The target is an RNA polymerase sigma factor from Alphaproteobacteria.

Target sequence: MISENEGVKSQGEPPVTDQTPPRSIIPDVVDLIPALRAYARSLSRNQSDADDLVQETLLKAIANVDKFQPGTRLRAWLFTILRNTFYTRIRVSARERTGAADCVSGEMSVQPSQEWTVRGRELMAAIDRLPPHYREILILVVMLGESYEEAARICDCAIGTVKSRVSRARQLVMNDLEGTGEA

Starting minibinder sequence: SGPLKEVAAQFAPFNPDHADLFLASALPHLKKPEDLIQKVIEAAKKAGGDPEKIKEAMDLATDVLIEIILN

The two are predicted to dock like this:
Amino acid sequence: MISENEGVKSQGEPPVTDQTPPRSIIPDVVDLIPALRAYARSLSRNQSDADDLVQETLLKAIANVDKFQPGTRLRAWLFTILRNTFYTRIRVSARERTGAADCVSGEMSVQPSQEWTVRGRELMAAIDRLPPHYREILILVVMLGESYEEAARICDCAIGTVKSRVSRARQLVMNDLEGTGEA
Amino acid sequence: SGPLKEVAAQFAPFNPDHADLFLASALPHLKKPEDLIQKVIEAAKKAGGDPEKIKEAMDLATDVLIEIILN
Repeated sequence: MISENEGVKSQGEPPVTDQTPPRSIIPDVVDLIPALRAYARSLSRNQSDADDLVQETLLKAIANVDKFQPGTRLRAWLFTILRNTFYTRIRVSARERTGAADCVSGEMSVQPSQEWTVRGRELMAAIDRLPPHYREILILVVMLGESYEEAARICDCAIGTVKSRVSRARQLVMNDLEGTGEA
Repeated sequence: SGPLKEVAAQFAPFNPDHADLFLASALPHLKKPEDLIQKVIEAAKKAGGDPEKIKEAMDLATDVLIEIILN
């Protein structure tokens, strides 16, 4: 099964019925870039891949702006494009080679620093160490505030799965932070 | 979101992922721990570019993120 990139396999975009000058969504999209970056980072192995993912998401959103249905949630639409783009990249990468990049985990080494900086870095590292599905759902639901229902649609999973992943993700992070204090 | 964007810009050189996460997380949670988020904004404003005071503001932002995770 070969997935085509861009749009063909994207989730259901709304019908196009634009007969009036559209109000620009560009300022609204710009305001959402930090959320897109946070979500992309939860999926990607490093900042460079996350930045590329955000950039491609924005280009696809602009190219398909006619398919965005006013009255629906712009953020959820963008997250859906982002997630679809990510998994398309993974499918393409897996076809091109065996043993795709498990040799690099998001290694953010802790540097000696003042106590305040250490706490922030330890939180971010604990989030990075989460298993991928738990990291995604922690960011999407707990941090970014998506409803369980919307997260289930974005992630294409049952709402019960979302709820259980949220609960487990919170526990895993807090357990990690307690253990990190020993180092 | 002007004040939050300025805060995130101050944090980004120290830890860009932390800055992005704080900015993106603060907006949906403004109603709940409003006092804590506002304290981060005030601390960042008072820092005036001082690296040690920016780090203090980032530690307050970390407290906000942890509170969001706990609740």

All structures and binding outcomes here come from computation, and none has been measured.

## Candidate 1: H18Y+A24L+L65Y

H18Y+A24L+L65Y gives a large predicted loss against the starting design, which remains the baseline. On binder helix 2, Tyr18 trades histidine's contacts with target Gly120 and Met124 for packing against Trp116 and hydrogen bonds to Thr117. Binder Leu24 meets target Leu144 instead of Pro34 and Ala35, while Tyr65 on binder helix 3 keeps target Leu123 and Met143. Binder Asp20, Leu21 and Ser25 each lose packing, suggesting that the added bulk displaces helix 2, though no single mutation can be blamed.

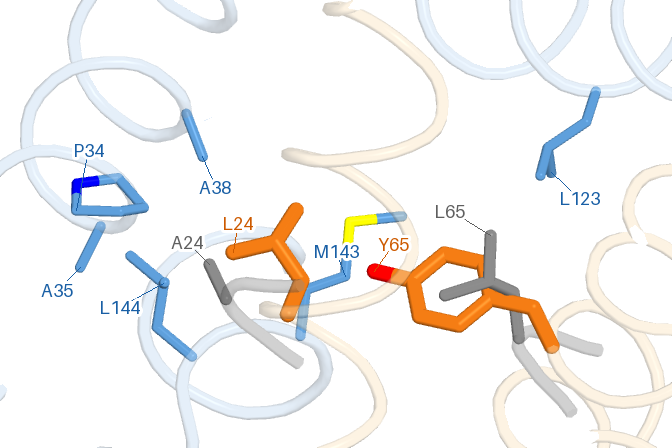
A24L and L65Y near target Pro34, Ala35, Leu123, Met143 and Leu144, with old side chains gray, new ones orange and target residues blue. Only one of the repeated predictions is pictured each time, with dashes for its possible hydrogen bonds; some don't hold up in repeat predictions, and the text doesn't count them.

## Candidate 2: D20E+D63S

Predicted affinity falls sharply with D20E+D63S. In the baseline, binder Asp20 on helix 2 and Asp63 on helix 3 form salt bridges with target Arg37 and Arg119, respectively. Glutamate keeps the charge on a longer side chain, whereas serine removes it. Losing a charge pair is a plausible cause, but the candidate cannot be placed reliably on the target, so its contacts are unknown.

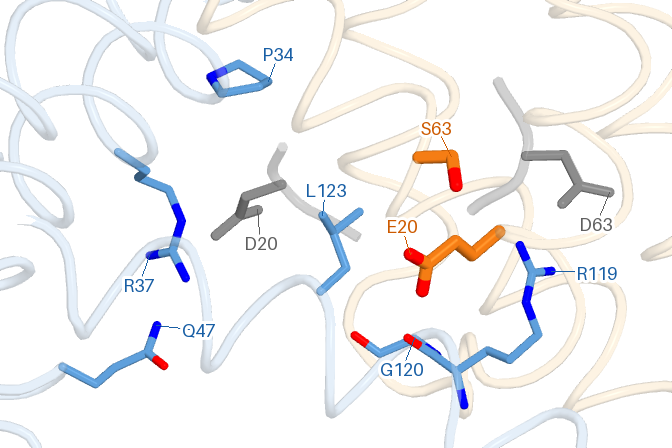
D20E and D63S laid onto the baseline's pose, near target Arg37 and Arg119.

## Candidate 3: S25Y

S25Y is predicted to be deleterious. Ser25 on binder helix 2 rests against target Met143 and hydrogen bonds to its backbone, whereas tyrosine only grazes it. Binder Leu27 gains target Pro34, but binder Pro28 loses target Leu144, and binder His29 loses its hydrogen bond to the backbone of target Val142. The ring is probably too large for such a close approach.

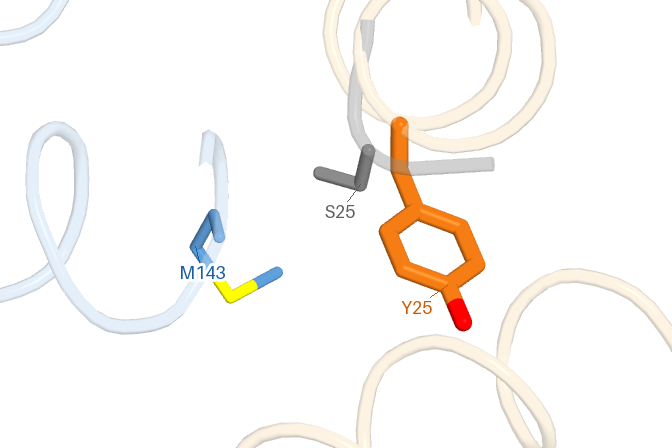
S25Y beside target Met143.

## Candidate 4: L23F+E52M+D63P

L23F+E52M+D63P brings a large predicted loss. In the baseline, binder Leu23 lies against target Pro34, binder Glu52 has no stable partner on the target, and binder Asp63 pairs with target Arg119. No dependable bound structure emerges for the candidate. Proline removes the charge at position 63 and may distort helix 3, though the other mutations could contribute.

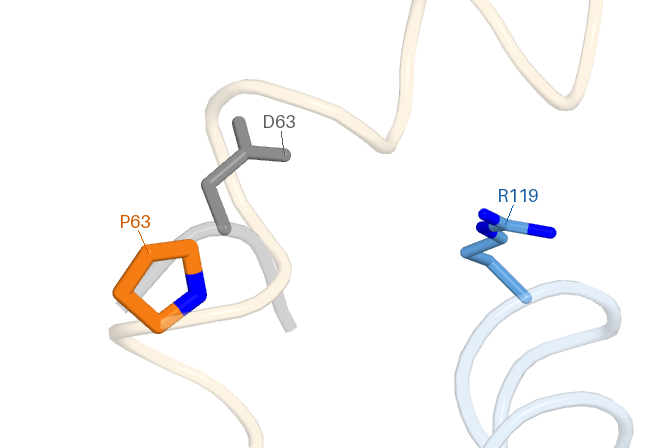
D63P beside target Arg119.

## Candidate 5: H18F

Predicted affinity rises with H18F, which enters the baseline. His18 on binder helix 2 contacts target Gly120 and Met124; phenylalanine keeps Met124 and reaches Trp116 in place of Gly120. A nonpolar ring probably suits these hydrophobic neighbors better than a polar imidazole does. The gain comes despite a lost hydrogen bond between the backbone of binder Ile68 and target Arg170.

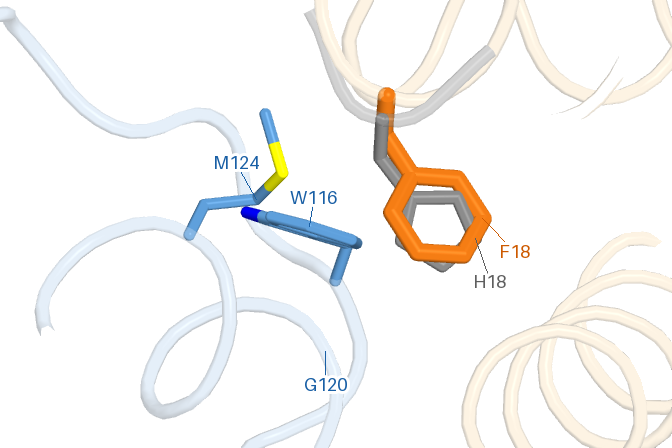
H18F among target Trp116, Gly120 and Met124.

## Candidate 6: L70S

L70S is predicted to be neutral and is not kept. At the end of binder helix 3, serine touches target Met174 as leucine does, and the backbone of binder Ile68 regains its hydrogen bond to target Arg170. A large hydrophobic side chain seems unnecessary here.

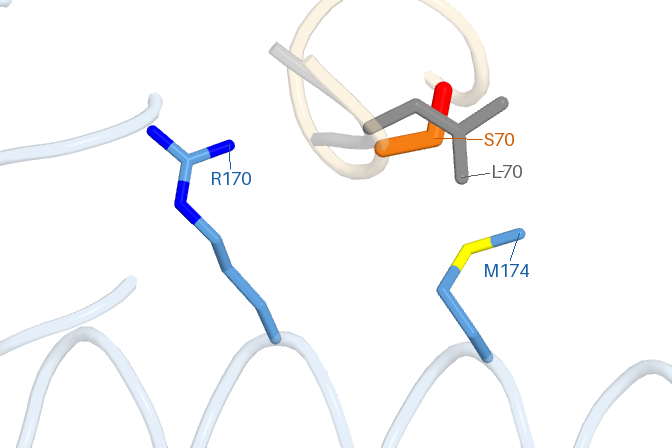
L70S near target Arg170 and Met174.

## Candidate 7: P16K+P28A

P16K+P28A yields a predicted gain, and both helix 2 mutations carry forward. Binder Pro16 only brushes target Gln47. Lysine packs against that residue and forms a salt bridge with target Asp51, although it also approaches the positive charge of target Arg37. Binder Ala28 keeps proline's contact with target Leu144 and may allow a more regular helix. This candidate alone cannot separate the two effects.

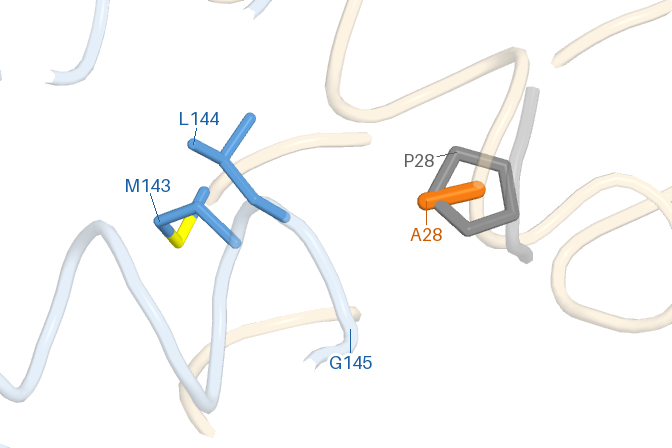
P28A beside target Met143, Leu144 and Gly145.

## Candidate 8: F14L+K16L

With F14L+K16L, predicted affinity holds steady and the baseline stands. Phe14 on binder helix 1 lies against target Gln114 and Trp116, while leucine only skims Glu115 and Trp116. Binder Leu16 gives up the salt bridge to target Asp51, and binder Ala24 loses target Pro34. A salt bridge gained between binder Asp20 and target Arg37 may compensate, or the lost contacts may matter little.

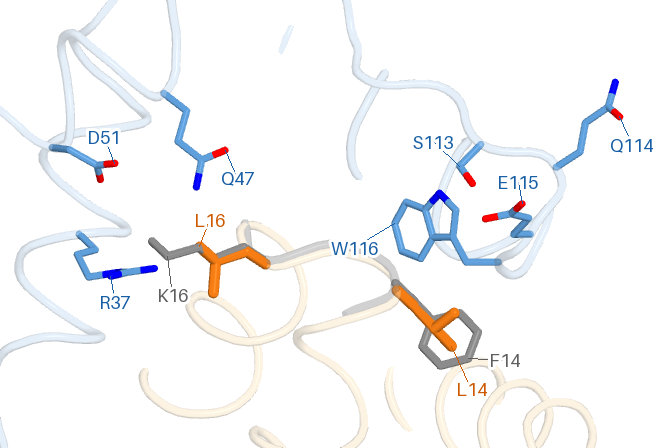
F14L and K16L with target Arg37, Gln47, Asp51, Gln114 and Trp116.

## Candidate 9: D17N+H29N+K55N

D17N+H29N+K55N makes little predicted difference and is set aside. Binder Asn17 loses the salt bridge to target Arg41 but still packs there and adds target Met124. Binder Asn29 keeps the hydrogen bond to the backbone of target Met143 and drops the one to Val142. On helix 3, binder Asn55 replaces packing against target Thr117 with a hydrogen bond to its backbone. Asparagine apparently preserves enough contact across these sites.

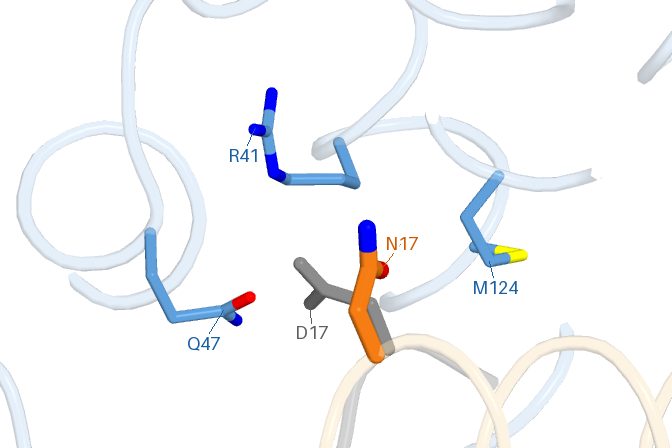
D17N near target Arg41, Gln47 and Met124.

## Candidate 10: K16P+S25T

K16P+S25T is predicted to be neutral, leaving the baseline in place. Restoring binder Pro16 removes both the attraction to target Asp51 and the like charge near target Arg37, which may offset each other. Binder Thr25 sits against target Met143 as serine does, so a small increase in size appears tolerable. Binder Ile68 and Ile69 lose packing with target Met143 and Met174, respectively, at no evident net cost.

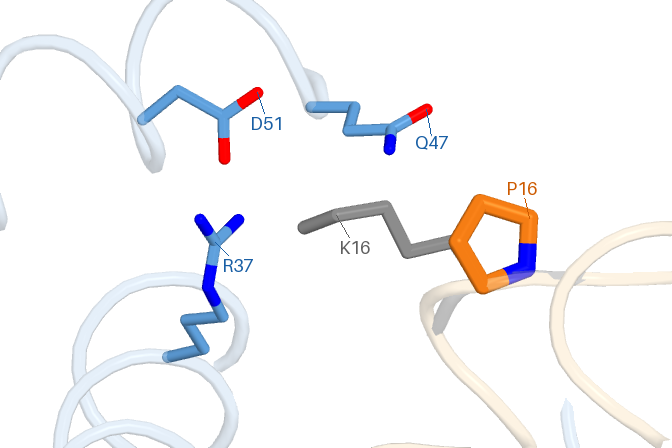
K16P near target Arg37, Gln47 and Asp51.

## Candidate 11: K16Y+T62Y

Predicted affinity is about the same with K16Y+T62Y, and neither mutation is retained. Binder Tyr16 contacts target Gln47 without lysine's salt bridge. On helix 3, binder Tyr62 keeps threonine's contacts with target Arg119 and Leu123 but not Gly120, while binder Ile66 gains target Met174. There seems to be room for a ring at position 62, with no clear benefit.

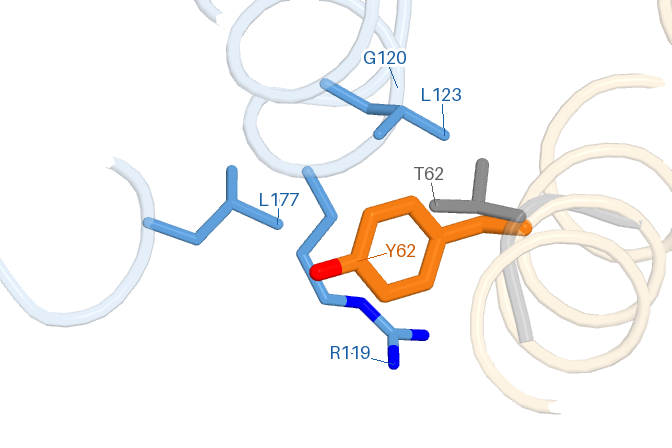
T62Y among target Arg119, Gly120, Leu123 and Leu177.

## Candidate 12: F14Y+D20Y

F14Y+D20Y produces neither a predicted gain nor a loss, so the baseline is unchanged. Binder Tyr14 meets target Gln114 and Trp116 just as phenylalanine does. Binder Tyr20 keeps aspartate's packing against target Arg37 and adds Pro34. Binder Asp17 now forms a salt bridge with that arginine, possibly making up for the removed acid.

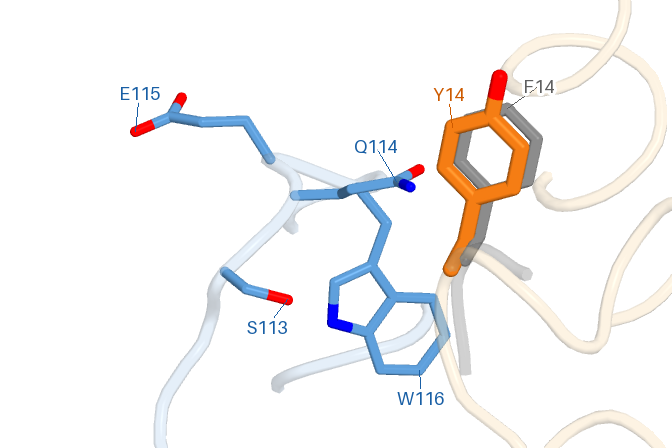
F14Y alongside target Ser113, Gln114, Glu115 and Trp116.

## Candidate 13: P13E+G49K

P13E+G49K results in a predicted loss. Pro13 on binder helix 1 makes only glancing contact with target Gln114, and glutamate has no steady partner. Neither glycine nor lysine at binder loop position 49 engages the target consistently. Binder Ile69 loses target Met174, but the contacts do not readily explain the result. Proline and glycine often shape turns, so the cost may lie in the binder's own fold.

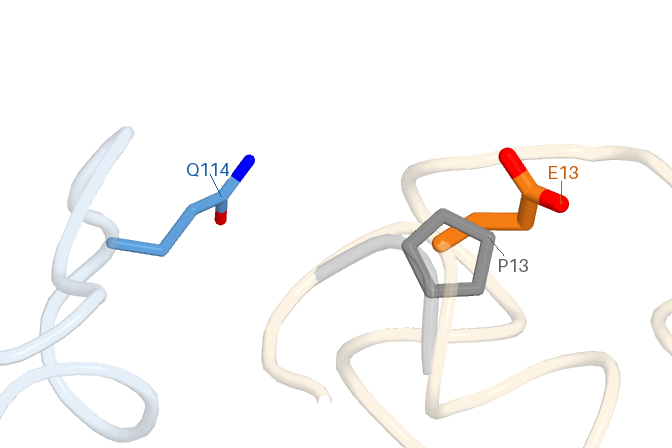
P13E near target Gln114.

## Candidate 14: K16P+N71D

K16P+N71D leaves predicted affinity essentially level and is not adopted. Binder Pro16 again lacks the salt bridge to target Asp51. At the binder's C terminus, aspartate stays as marginal to target Arg170 as asparagine, despite its complementary charge. The repeated tolerance for losing Lys16 suggests that P28A supplies much of candidate 7's predicted gain.

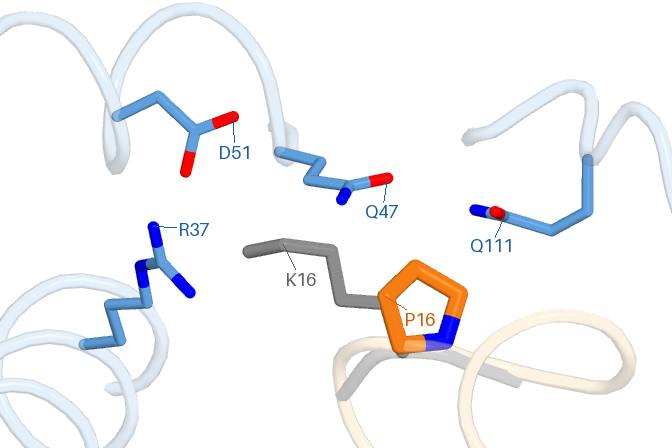
K16P with target Arg37, Gln47, Asp51 and Gln111.

## Candidate 15: A24L+N71Y

Predicted affinity falls with A24L+N71Y. Binder Leu24 keeps alanine's contacts with target Pro34 and Ala35 and extends to Leu144, which binder Ala28 no longer touches. Binder His29 loses its hydrogen bond to the backbone of target Met143, and binder Lys16 its salt bridge, although binder Ile69 gains target Val173. Since binder Tyr71 remains peripheral to target Arg170, crowding at position 24 is the likelier cause, consistent with candidate 1.

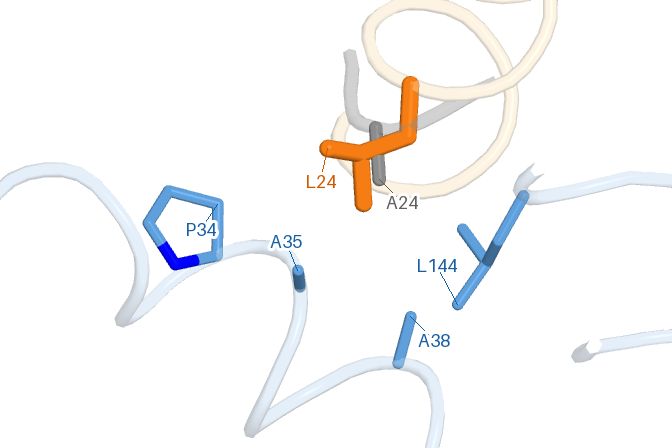
A24L among target Pro34, Ala35, Ala38 and Leu144.

## Candidate 16: L21M+L23R+I68V

L21M+L23R+I68V is predicted to be strongly deleterious. Binder Met21 keeps leucine's contacts with target Met124 and Met143 but exchanges Ile139 for Ile127. Binder Arg23 still meets target Pro34, binder Val68 still meets target Val142 and Met143, and binder Lys16 loses its salt bridge. These modest shifts do not explain so large a drop. Added flexibility, a new charge and a shorter side chain may together weaken the fit to hydrophobic surfaces.

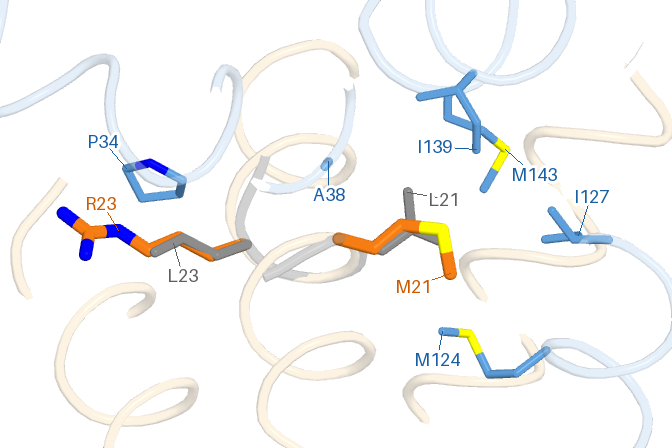
L21M and L23R with target Pro34, Met124, Ile127, Ile139 and Met143.

## Candidate 17: K16P+P33Y+L70R

K16P+P33Y+L70R is predicted to be beneficial, and all three mutations join the baseline. Binder Pro16 gives up the salt bridge to target Asp51, and position 33 on binder helix 2 has no stable target contact before or after. Binder Arg70 lies against target Met174 as leucine does, presumably through its aliphatic stem.

The new contacts arise elsewhere: binder Asp20 pairs with target Arg37, and binder Ile66 and Ile69 reach target Met174 and Val173, respectively. Helix 3 may sit more snugly, but no one mutation can take the credit.

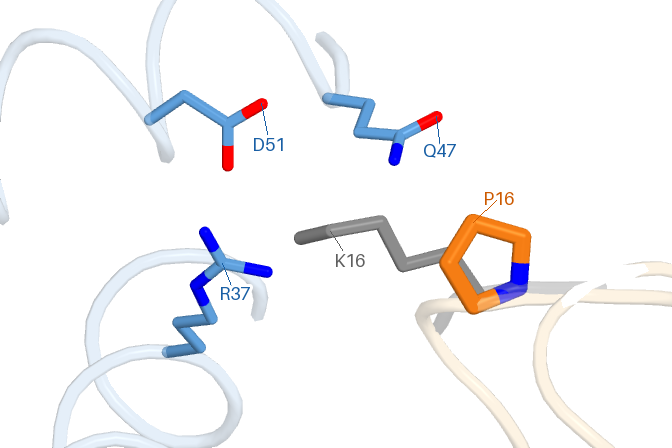
K16P beside target Arg37, Gln47 and Asp51.

## Candidate 18: F18Y+R70E

Predicted affinity hardly moves with F18Y+R70E, and the baseline stays. Binder Tyr18 preserves the packing against target Trp116 and Met124, which hints that tyrosine here is not the main problem in candidate 1. Binder Glu70 still touches target Met174 despite the charge reversal. Binder Asp59 loses a hydrogen bond to target Thr117, and binder Thr62 its contact with target Gly120, without apparent penalty.

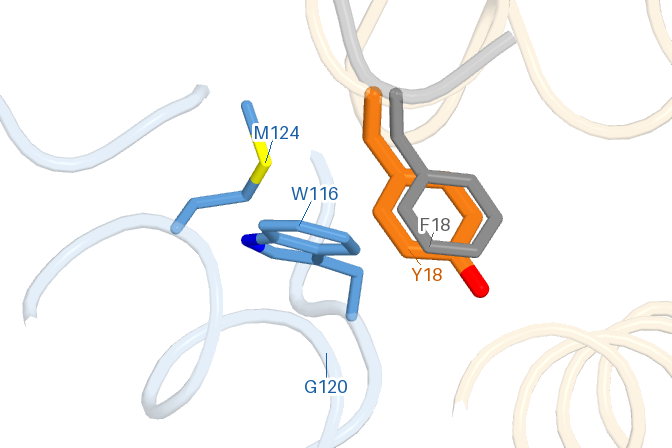
F18Y among target Trp116, Gly120 and Met124.

## The best design and what the target favors

The best design is candidate 17: SGPLKEVAAQFAPFNPDFADLFLASALAHLKKYEDLIQKVIEAAKKAGGDPEKIKEAMDLATDVLIEIIRN

It differs from the start by H18F+P28A+P33Y+L70R, with position 16 back at proline. Together these give a large predicted gain and a confidently modelled interface.

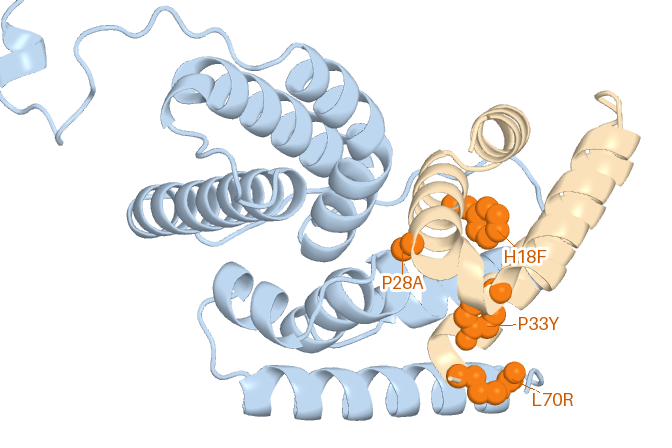
The final complex, with the target pale blue, the binder pale orange and the side chains that differ from the start as orange spheres.

The predictions favor a hydrophobic core built from binder helices 2 and 3. Binder position 18 suits phenylalanine or tyrosine against target Trp116 and Met124. Binder Leu21, Leu65, Ile66, Ile68 and Ile69 cover the nonpolar surface around target Leu123, Met124, Val142, Met143 and Met174, while binder Leu23 covers target Pro34. These are best kept aliphatic and in their present shapes, though the evidence comes from contacts and combined mutations.

Where helix 2 runs close to target Ala35, Met143 and Leu144, the predictions favor small binder residues: alanine at 24 and 28, and serine or threonine at 25. Binder His29 adds hydrogen bonds to the target backbone nearby. Binder Asp17, Asp20 and Asp63 pair with target Arg41, Arg37 and Arg119, respectively. The first two can be replaced in some combinations, whereas both candidates lacking Asp63 show large predicted losses, each alongside other mutations.

Binder positions 16 and 70 accept varied chemistry. The predictions argue against bulk at 24 or 25, removing the acid at 63, and replacing binder Pro13 and Gly49 together.